User: The target is photosystem reaction center subunit H from Peribacillus.

Target sequence: MIQQWKTFQHIYLRDERNNKNVRKGGMTLRTFSVLKGMPVFTIKGERIGTVHDLSISEAGQVTGLVIHQQALFKRSFHLTLDDISSYGPDGIVIIQQESTPKKVPDDSIWLTKDEVLGRMLLSEMGEELGLLQDVYFREKMGTIIAYETTDGFFSETTVIESKQPPTLGKDTIIVSVYEQ

Starting minibinder: MEELRRRFRELLREAYGIADEIRRNGKTSETKYRMRRAIFYLRRIVEETGDEELRRRLERIVAEAMAL

Modelled complex:
Amino acid sequence: MIQQWKTFQHIYLRDERNNKNVRKGGMTLRTFSVLKGMPVFTIKGERIGTVHDLSISEAGQVTGLVIHQQALFKRSFHLTLDDISSYGPDGIVIIQQESTPKKVPDDSIWLTKDEVLGRMLLSEMGEELGLLQDVYFREKMGTIIAYETTDGFFSETTVIESKQPPTLGKDTIIVSVYEQ
Amino acid sequence: MEELRRRFRELLREAYGIADEIRRNGKTSETKYRMRRAIFYLRRIVEETGDEELRRRLERIVAEAMAL
């Protein structure tokens, strides 16, 4: 796991274009596993819930976070990536001063509820790449640029980079892993 | 919590059923995939609950699956 992170970091930190993109705010990456369970607050400090799931468009971009309120009714609501002011070590702060719950769009795909995690990733040539464990996405645009995969029996994971949006099938995910 | 434990038991039953299927009919890419996915979800429940009894049961089915 640490070896995979070092390899991923070397690719992105050594590229002159990537360094320029990081300075322009394009390179901050988030994963679902780090975000899940984080408390969410308004800019005034009102706690509005916890991160439950990740919403993804049919085109394969992260659109936002699905939040569970701590009320007895287990209500879910949606935060787009633009709603987020900051990702802190102890919680996520949104730009709004008051909670204004929005419904999760009907065409959204939920990373865990829709069982996208655990699907087999295939290359464009049909090669098995592993079961999807997590996604790495750009915090501002929602572009998924890498996938954490596992063989299913062990806890070890491998990171697979992709330059194109994934194709989300019902049972599998096609990712482009070939050089252009 | 109780829902997660119920789902764990269902998935565990499914995993042992797949193991029995492999013993009868041999390992195929389909049964291998179904087992990998069942164990994947079992592990996620163990991690979410932190339940040591579930972890021991996960470890047993993983060991059994690897011996197939």

Expert: All structures and effects on binding here are computed estimates, untested by experiment.

User: Binder R7 forms a salt bridge with target E115, Y41 packs on E115 and hydrogen-bonds to target L117's backbone, and R44 grazes L117. By your estimate, does R7E/Y41K/R44E strengthen, weaken or preserve binding?

Expert: Weakens, by this estimate, so the starting design remains the current lead. The salt bridge and hydrogen bond disappear, and K41 only brushes E115. Replacing arginines with glutamates near an acidic target residue is probably unfavorable.

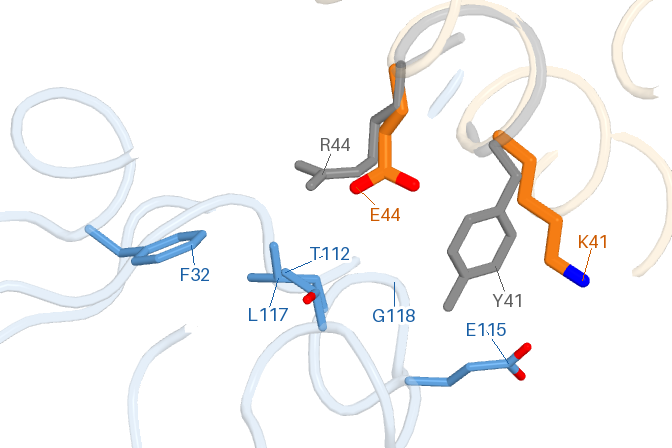
Y41K and R44E near target E115 and L117, with old side chains gray, new ones orange and target residues blue. Each close-up shows one of several predicted models, with close polar atoms joined by dashes; the text counts only contacts that most of the models share.

User: Binder R36 pairs with target E128 and packs on D151 and F153. R36 and R43 hydrogen-bond to the backbones of D151 and F153, respectively. Is R7A/R36M/R43S expected to increase affinity?

Expert: No; a large decrease is expected, and no reliable binding pose emerges. Removing these arginines together probably strips away too many polar anchors.

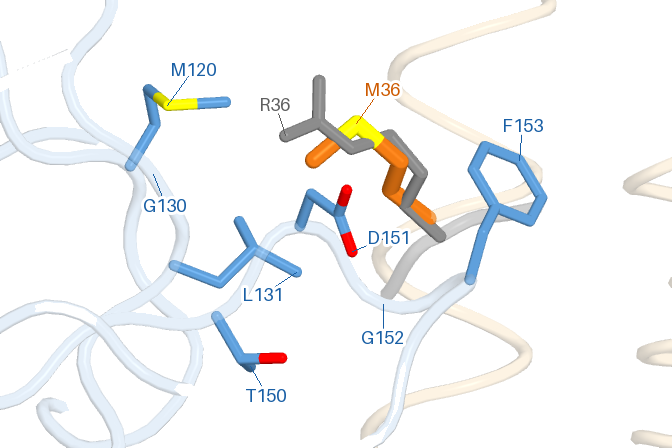
R36M beside target D151, G152 and F153.

User: Binder F40 rests on target L117, G118, L131, L132, Q133 and T150. Does changing it along with R36 and Y41, in R36H/F40K/Y41E, give the target a stronger partner than the current lead?

Expert: No, a much weaker one is predicted, with its placement uncertain. Lysine likely suits F40's largely nonpolar patch poorly, though the other edits may contribute.

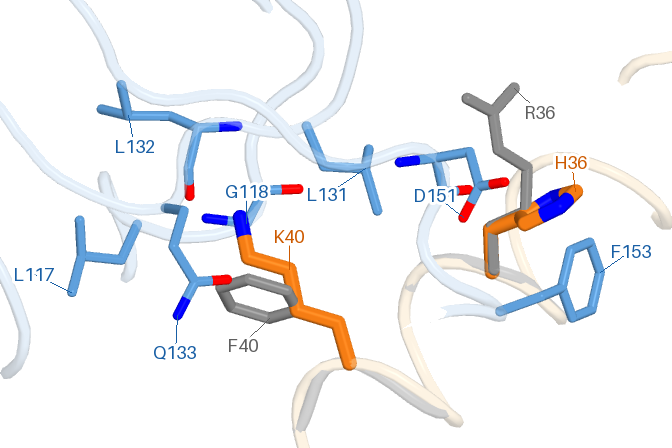
R36H and F40K overlaid on the earlier pose, near target L131, D151 and F153.

User: Binder I39 packs on target F153. What is your estimate for I39V/Y41I/R44Y, which also changes the residues facing target E115 and L117?

Expert: It weakens binding, by this estimate. The model cannot settle on a pose, so the cause is unclear. Valine has less reach, and both valine and isoleucine branch close to the backbone, which can be awkward in a helix.

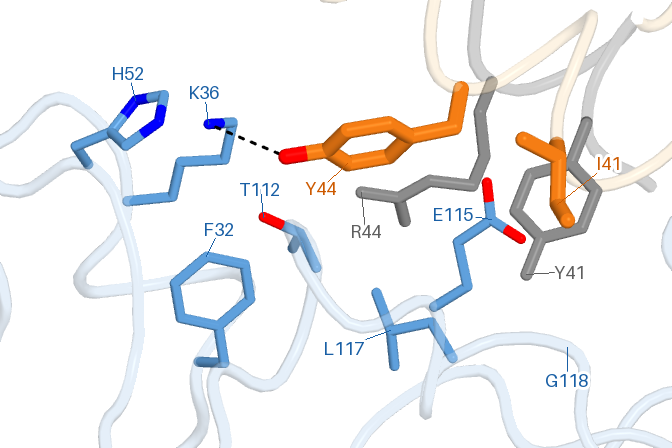
R44Y and Y41I near target F32, E115 and L117.

User: Binder E30 has no steady target contact, while F40 sits mid-interface. Should E30R/F40K raise affinity?

Expert: No; a large drop is expected, again without a dependable pose. F40K is the likelier cause, since it replaces a well-packed ring with a charge that is costly to bury.

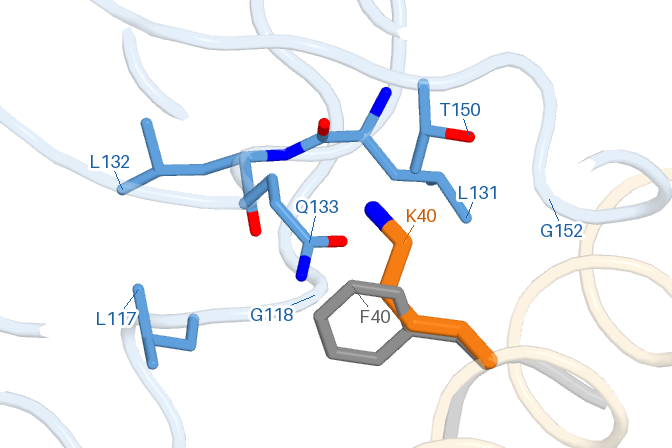
F40K overlaid on the earlier pose, among target L117, L131 and T150.

User: Neither S29 nor L42 of the binder touches the target consistently. Does S29N/L42M make a stronger partner?

Expert: No, a roughly equivalent one is predicted, and the current lead stays. Neither new residue engages the target, which probably explains the tolerance.

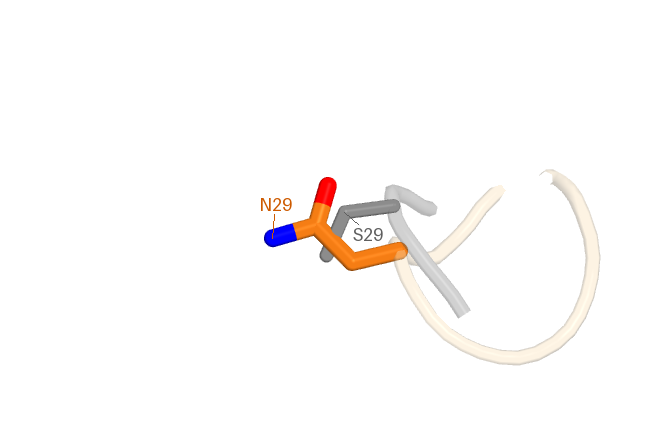
S29N, with no target residue close enough to draw.

User: Binder R37 forms a salt bridge with target E115, and M66 packs on target F154. Does R37E/M66E strengthen, weaken or preserve binding?

Expert: Weakens it greatly, by this estimate, leaving no trustworthy pose. E37 would be expected to repel E115, and E66 puts a charge where a nonpolar side chain met an aromatic ring.

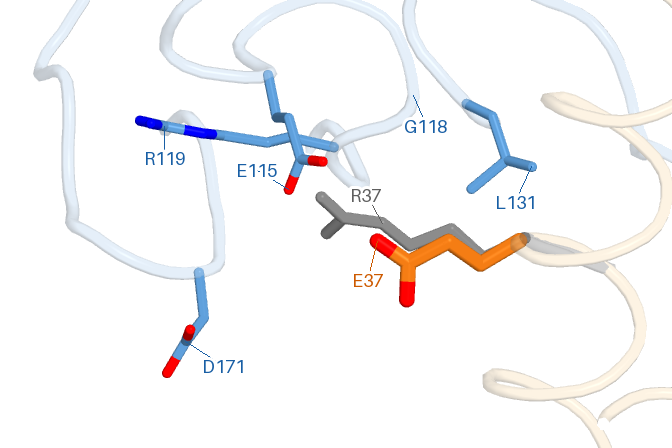
R37E overlaid on the earlier pose, near target E115, G118 and R119.

User: Binder E30 and R57 lack steady target contacts, while Y41 touches target E115 and L117. Is E30R/Y41L/R57E expected to increase affinity?

Expert: Yes, an increase is expected, and this mutant becomes the current lead. L41 still packs on E115 but gives up the hydrogen bond. Binder R37 now packs on target G118 and R44 on L117, while some contacts with target F153 and L132 fade. The smaller leucine may let the helix settle differently, although the other edits could matter without touching the target.

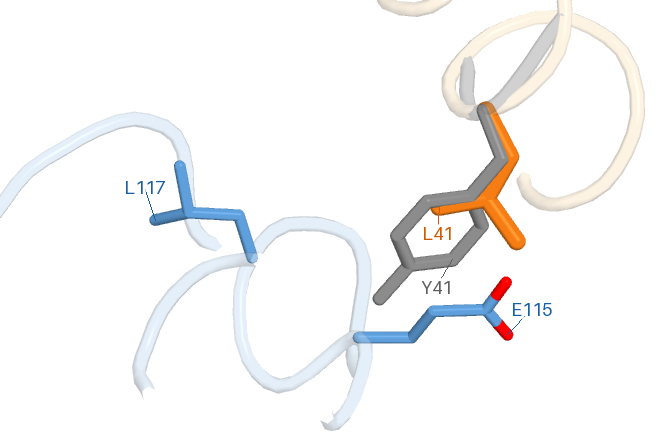
Y41L near target E115 and L117, with the old binder overlaid on the new pose.

User: Now binder L41 packs on target E115, and R43 hydrogen-bonds to target G152's backbone. Does L41I/R43M give a stronger partner?

Expert: No, a far weaker one is predicted. I41 still meets E115, but M43 packs on target F8 instead. Binder R36 loses its salt bridge to target E128, and F40 loses target T150. Methionine cannot donate the hydrogen bond, and isoleucine's branching may also disturb the fit.

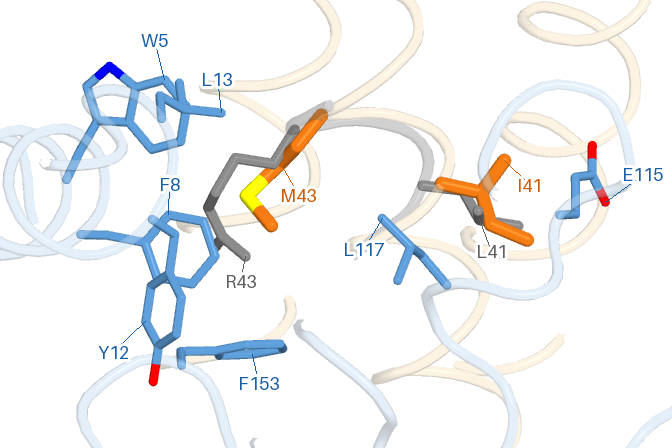
R43M and L41I with target F8, E115, L117 and F153.

User: Binder F40 still covers the target patch around L117 and L131, while L58 makes no steady contact. What is your estimate for F40H/L58R?

Expert: Much weaker binding, by this estimate, with no well-defined pose. Histidine is smaller and more polar than phenylalanine, so it may fill the patch poorly. R58 could also disturb the binder's own fold.

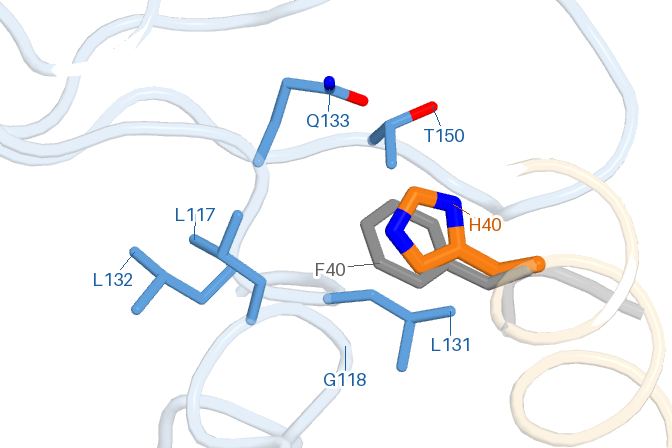
F40H overlaid on the earlier pose, among target L117, L131 and Q133.

User: Binder R37 pairs with target E115 and hydrogen-bonds to the backbones of E115 and G118. F40 lies on its patch, and E59 has no steady contact. Should R37H/F40W/E59S raise affinity?

Expert: No; a large decrease is expected. W40 hydrogen-bonds to target Q133 and G152, but H37 only packs on G118, and binder R7 and L41 lose E115 too. The new bonds apparently cannot offset the lost hold on E115, though tryptophan's bulk may share the blame.

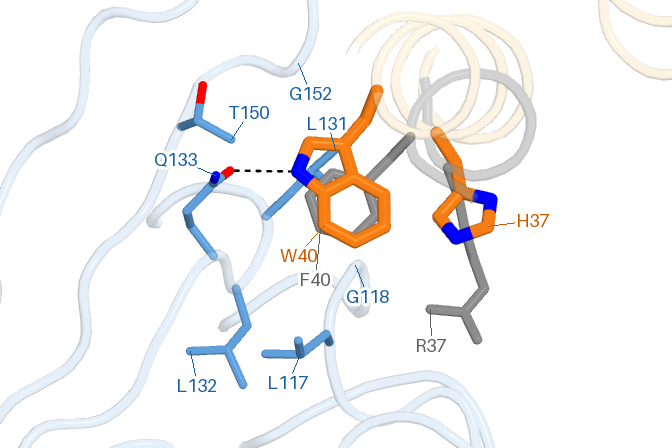
F40W and R37H near target G118, Q133 and G152.

User: Binder R37 and L41 both contact target E115. Does R37Y/L41K make a stronger partner?

Expert: No, a weaker one is predicted. Y37 hydrogen-bonds to E115 and packs on target G118, but the salt bridge and backbone bonds are gone. K41 finds no steady contact, and binder R44 leaves target L117. A neutral hydroxyl seems only a partial substitute for arginine, and lysine does not replace leucine's packing.

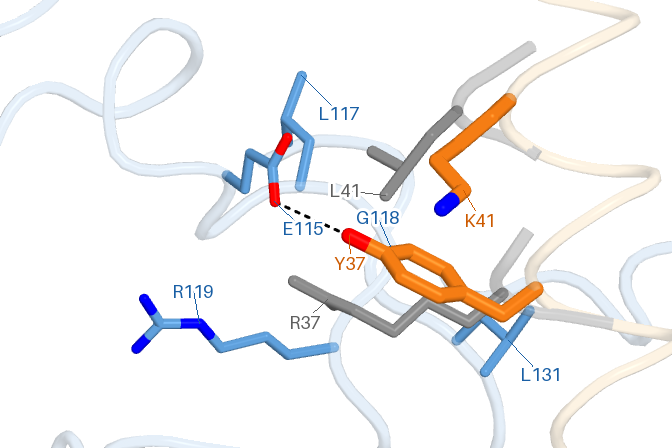
R37Y and L41K near target E115, L117 and G118.

User: Binder Y33 packs on target M120 and L131 and hydrogen-bonds to D171's backbone, while L42 has no steady contact. Does Y33F/L42M strengthen, weaken or preserve binding?

Expert: Strengthens, by this estimate, making it the current lead. F33 packs on M120, L131 and D171, and M42 stays off the target. Binder R43 loses its bond to target G152. Since the earlier mutant with L42M changed little, Y33F is the likelier contributor, suggesting that the ring matters more here than the hydroxyl.

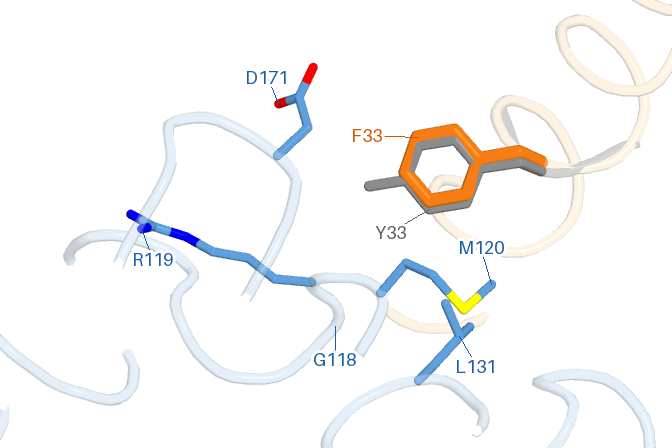
Y33F beside target M120, L131 and D171.

User: With binder F33 on that surface and R43 only skimming target G152 and F153, is F33W/R43K expected to increase affinity?

Expert: Yes, an increase is expected, and it takes over as the current lead. W33 spans target M120, G130, L131 and D151 and hydrogen-bonds to E128. K43 bonds to target F153's backbone. Binder S29 also bonds to E128, R36 moves its salt bridge to D151, and F40 loses L131. Tryptophan's broader ring and NH donor plausibly suit this nonpolar patch with an acidic rim, but K43 may help too.

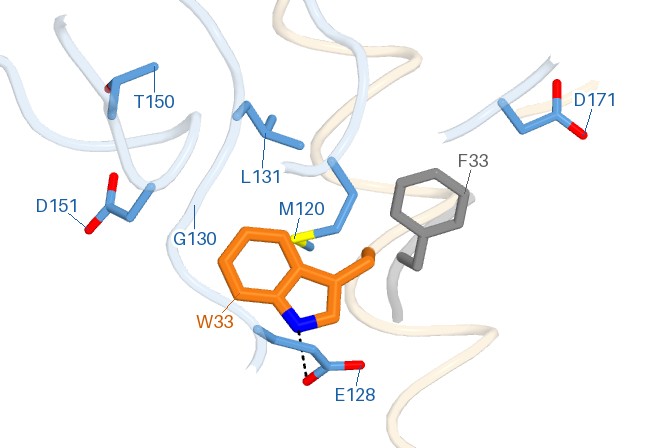
F33W among target M120, E128, L131 and D151.

User: Binder L41 packs on target E115, and binder E48 forms a salt bridge with target K36. Does L41D/E48H give a stronger partner?

Expert: No, a much weaker one is predicted. Neither new residue holds a steady contact. Farther away, binder W33 loses target L131, and R36 swaps D151 for E128. Aspartate is probably repelled by E115, while histidine lacks the negative charge that attracts target K36.

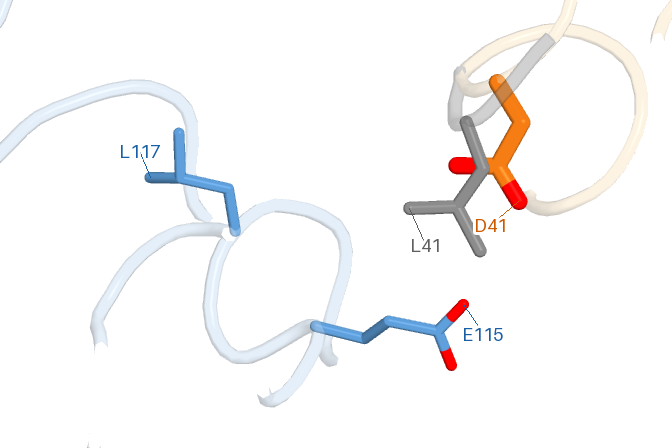
L41D near target E115 and L117.

User: Binder R36 pairs with target D151, and R37 with target E115. What is your estimate for R36K/R37M?

Expert: It weakens binding greatly, by this estimate. The binder's K36 keeps the backbone bond to D151 but lacks the salt bridge. M37 packs on target L131, abandoning E115 and G118. Arginine's charged, branched tip apparently supplies interactions that these replacements cannot.

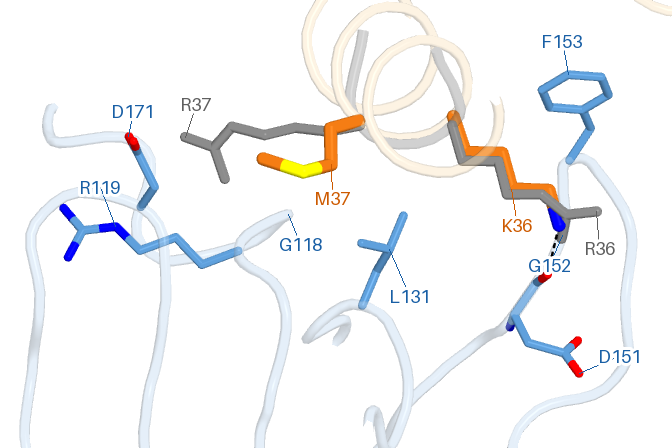
R36K and R37M near target G118, L131, D151 and F153.

User: Which design comes out best, and what does this target want?

Expert: The best carries E30R/Y33W/Y41L/L42M/R43K/R57E. It is predicted to bind far better than the start, with a confidently modeled interface.

Final sequence: MEELRRRFRELLREAYGIADEIRRNGKTSRTKWRMRRAIFLMKRIVEETGDEELRRELERIVAEAMAL

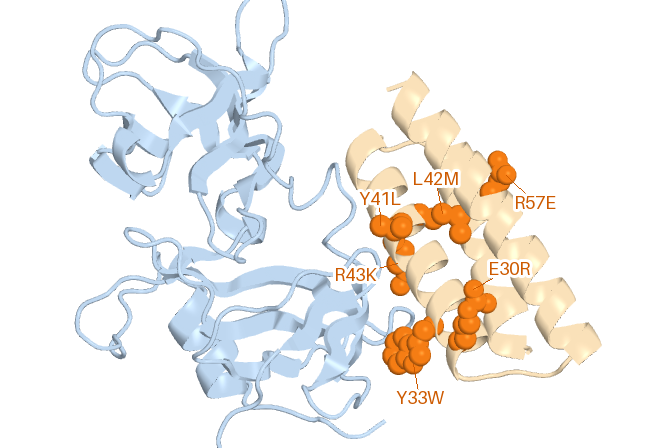
The final complex, with the target pale blue, the binder pale orange and side chains that differ from the start as orange spheres.

The predictions favor an interface carried by the binder's second helix, with aromatic packing flanked by charged anchors. They favor tryptophan at binder position 33, against target M120, L131 and E128, and phenylalanine at 40, over target L117, G118, Q133 and T150. Arginines at 36 and 37 suit target D151 and E115, offering both charge pairing and backbone hydrogen bonds, and binder R7 also pairs with E115.

Leucine is favored at binder position 41, and a long hydrogen-bond donor such as lysine at 43. Nonpolar binder I39, A65 and M66 cover target F153 and F154, while binder R44 rests on target L117 and E48 pairs with target K36.

The predictions disfavor acidic residues facing target E115, charged residues or isoleucine at binder position 41, lysine, histidine or tryptophan at 40, and loss of the arginines at 36 and 37. Every mutant combines edits, so each single-position preference remains an inference.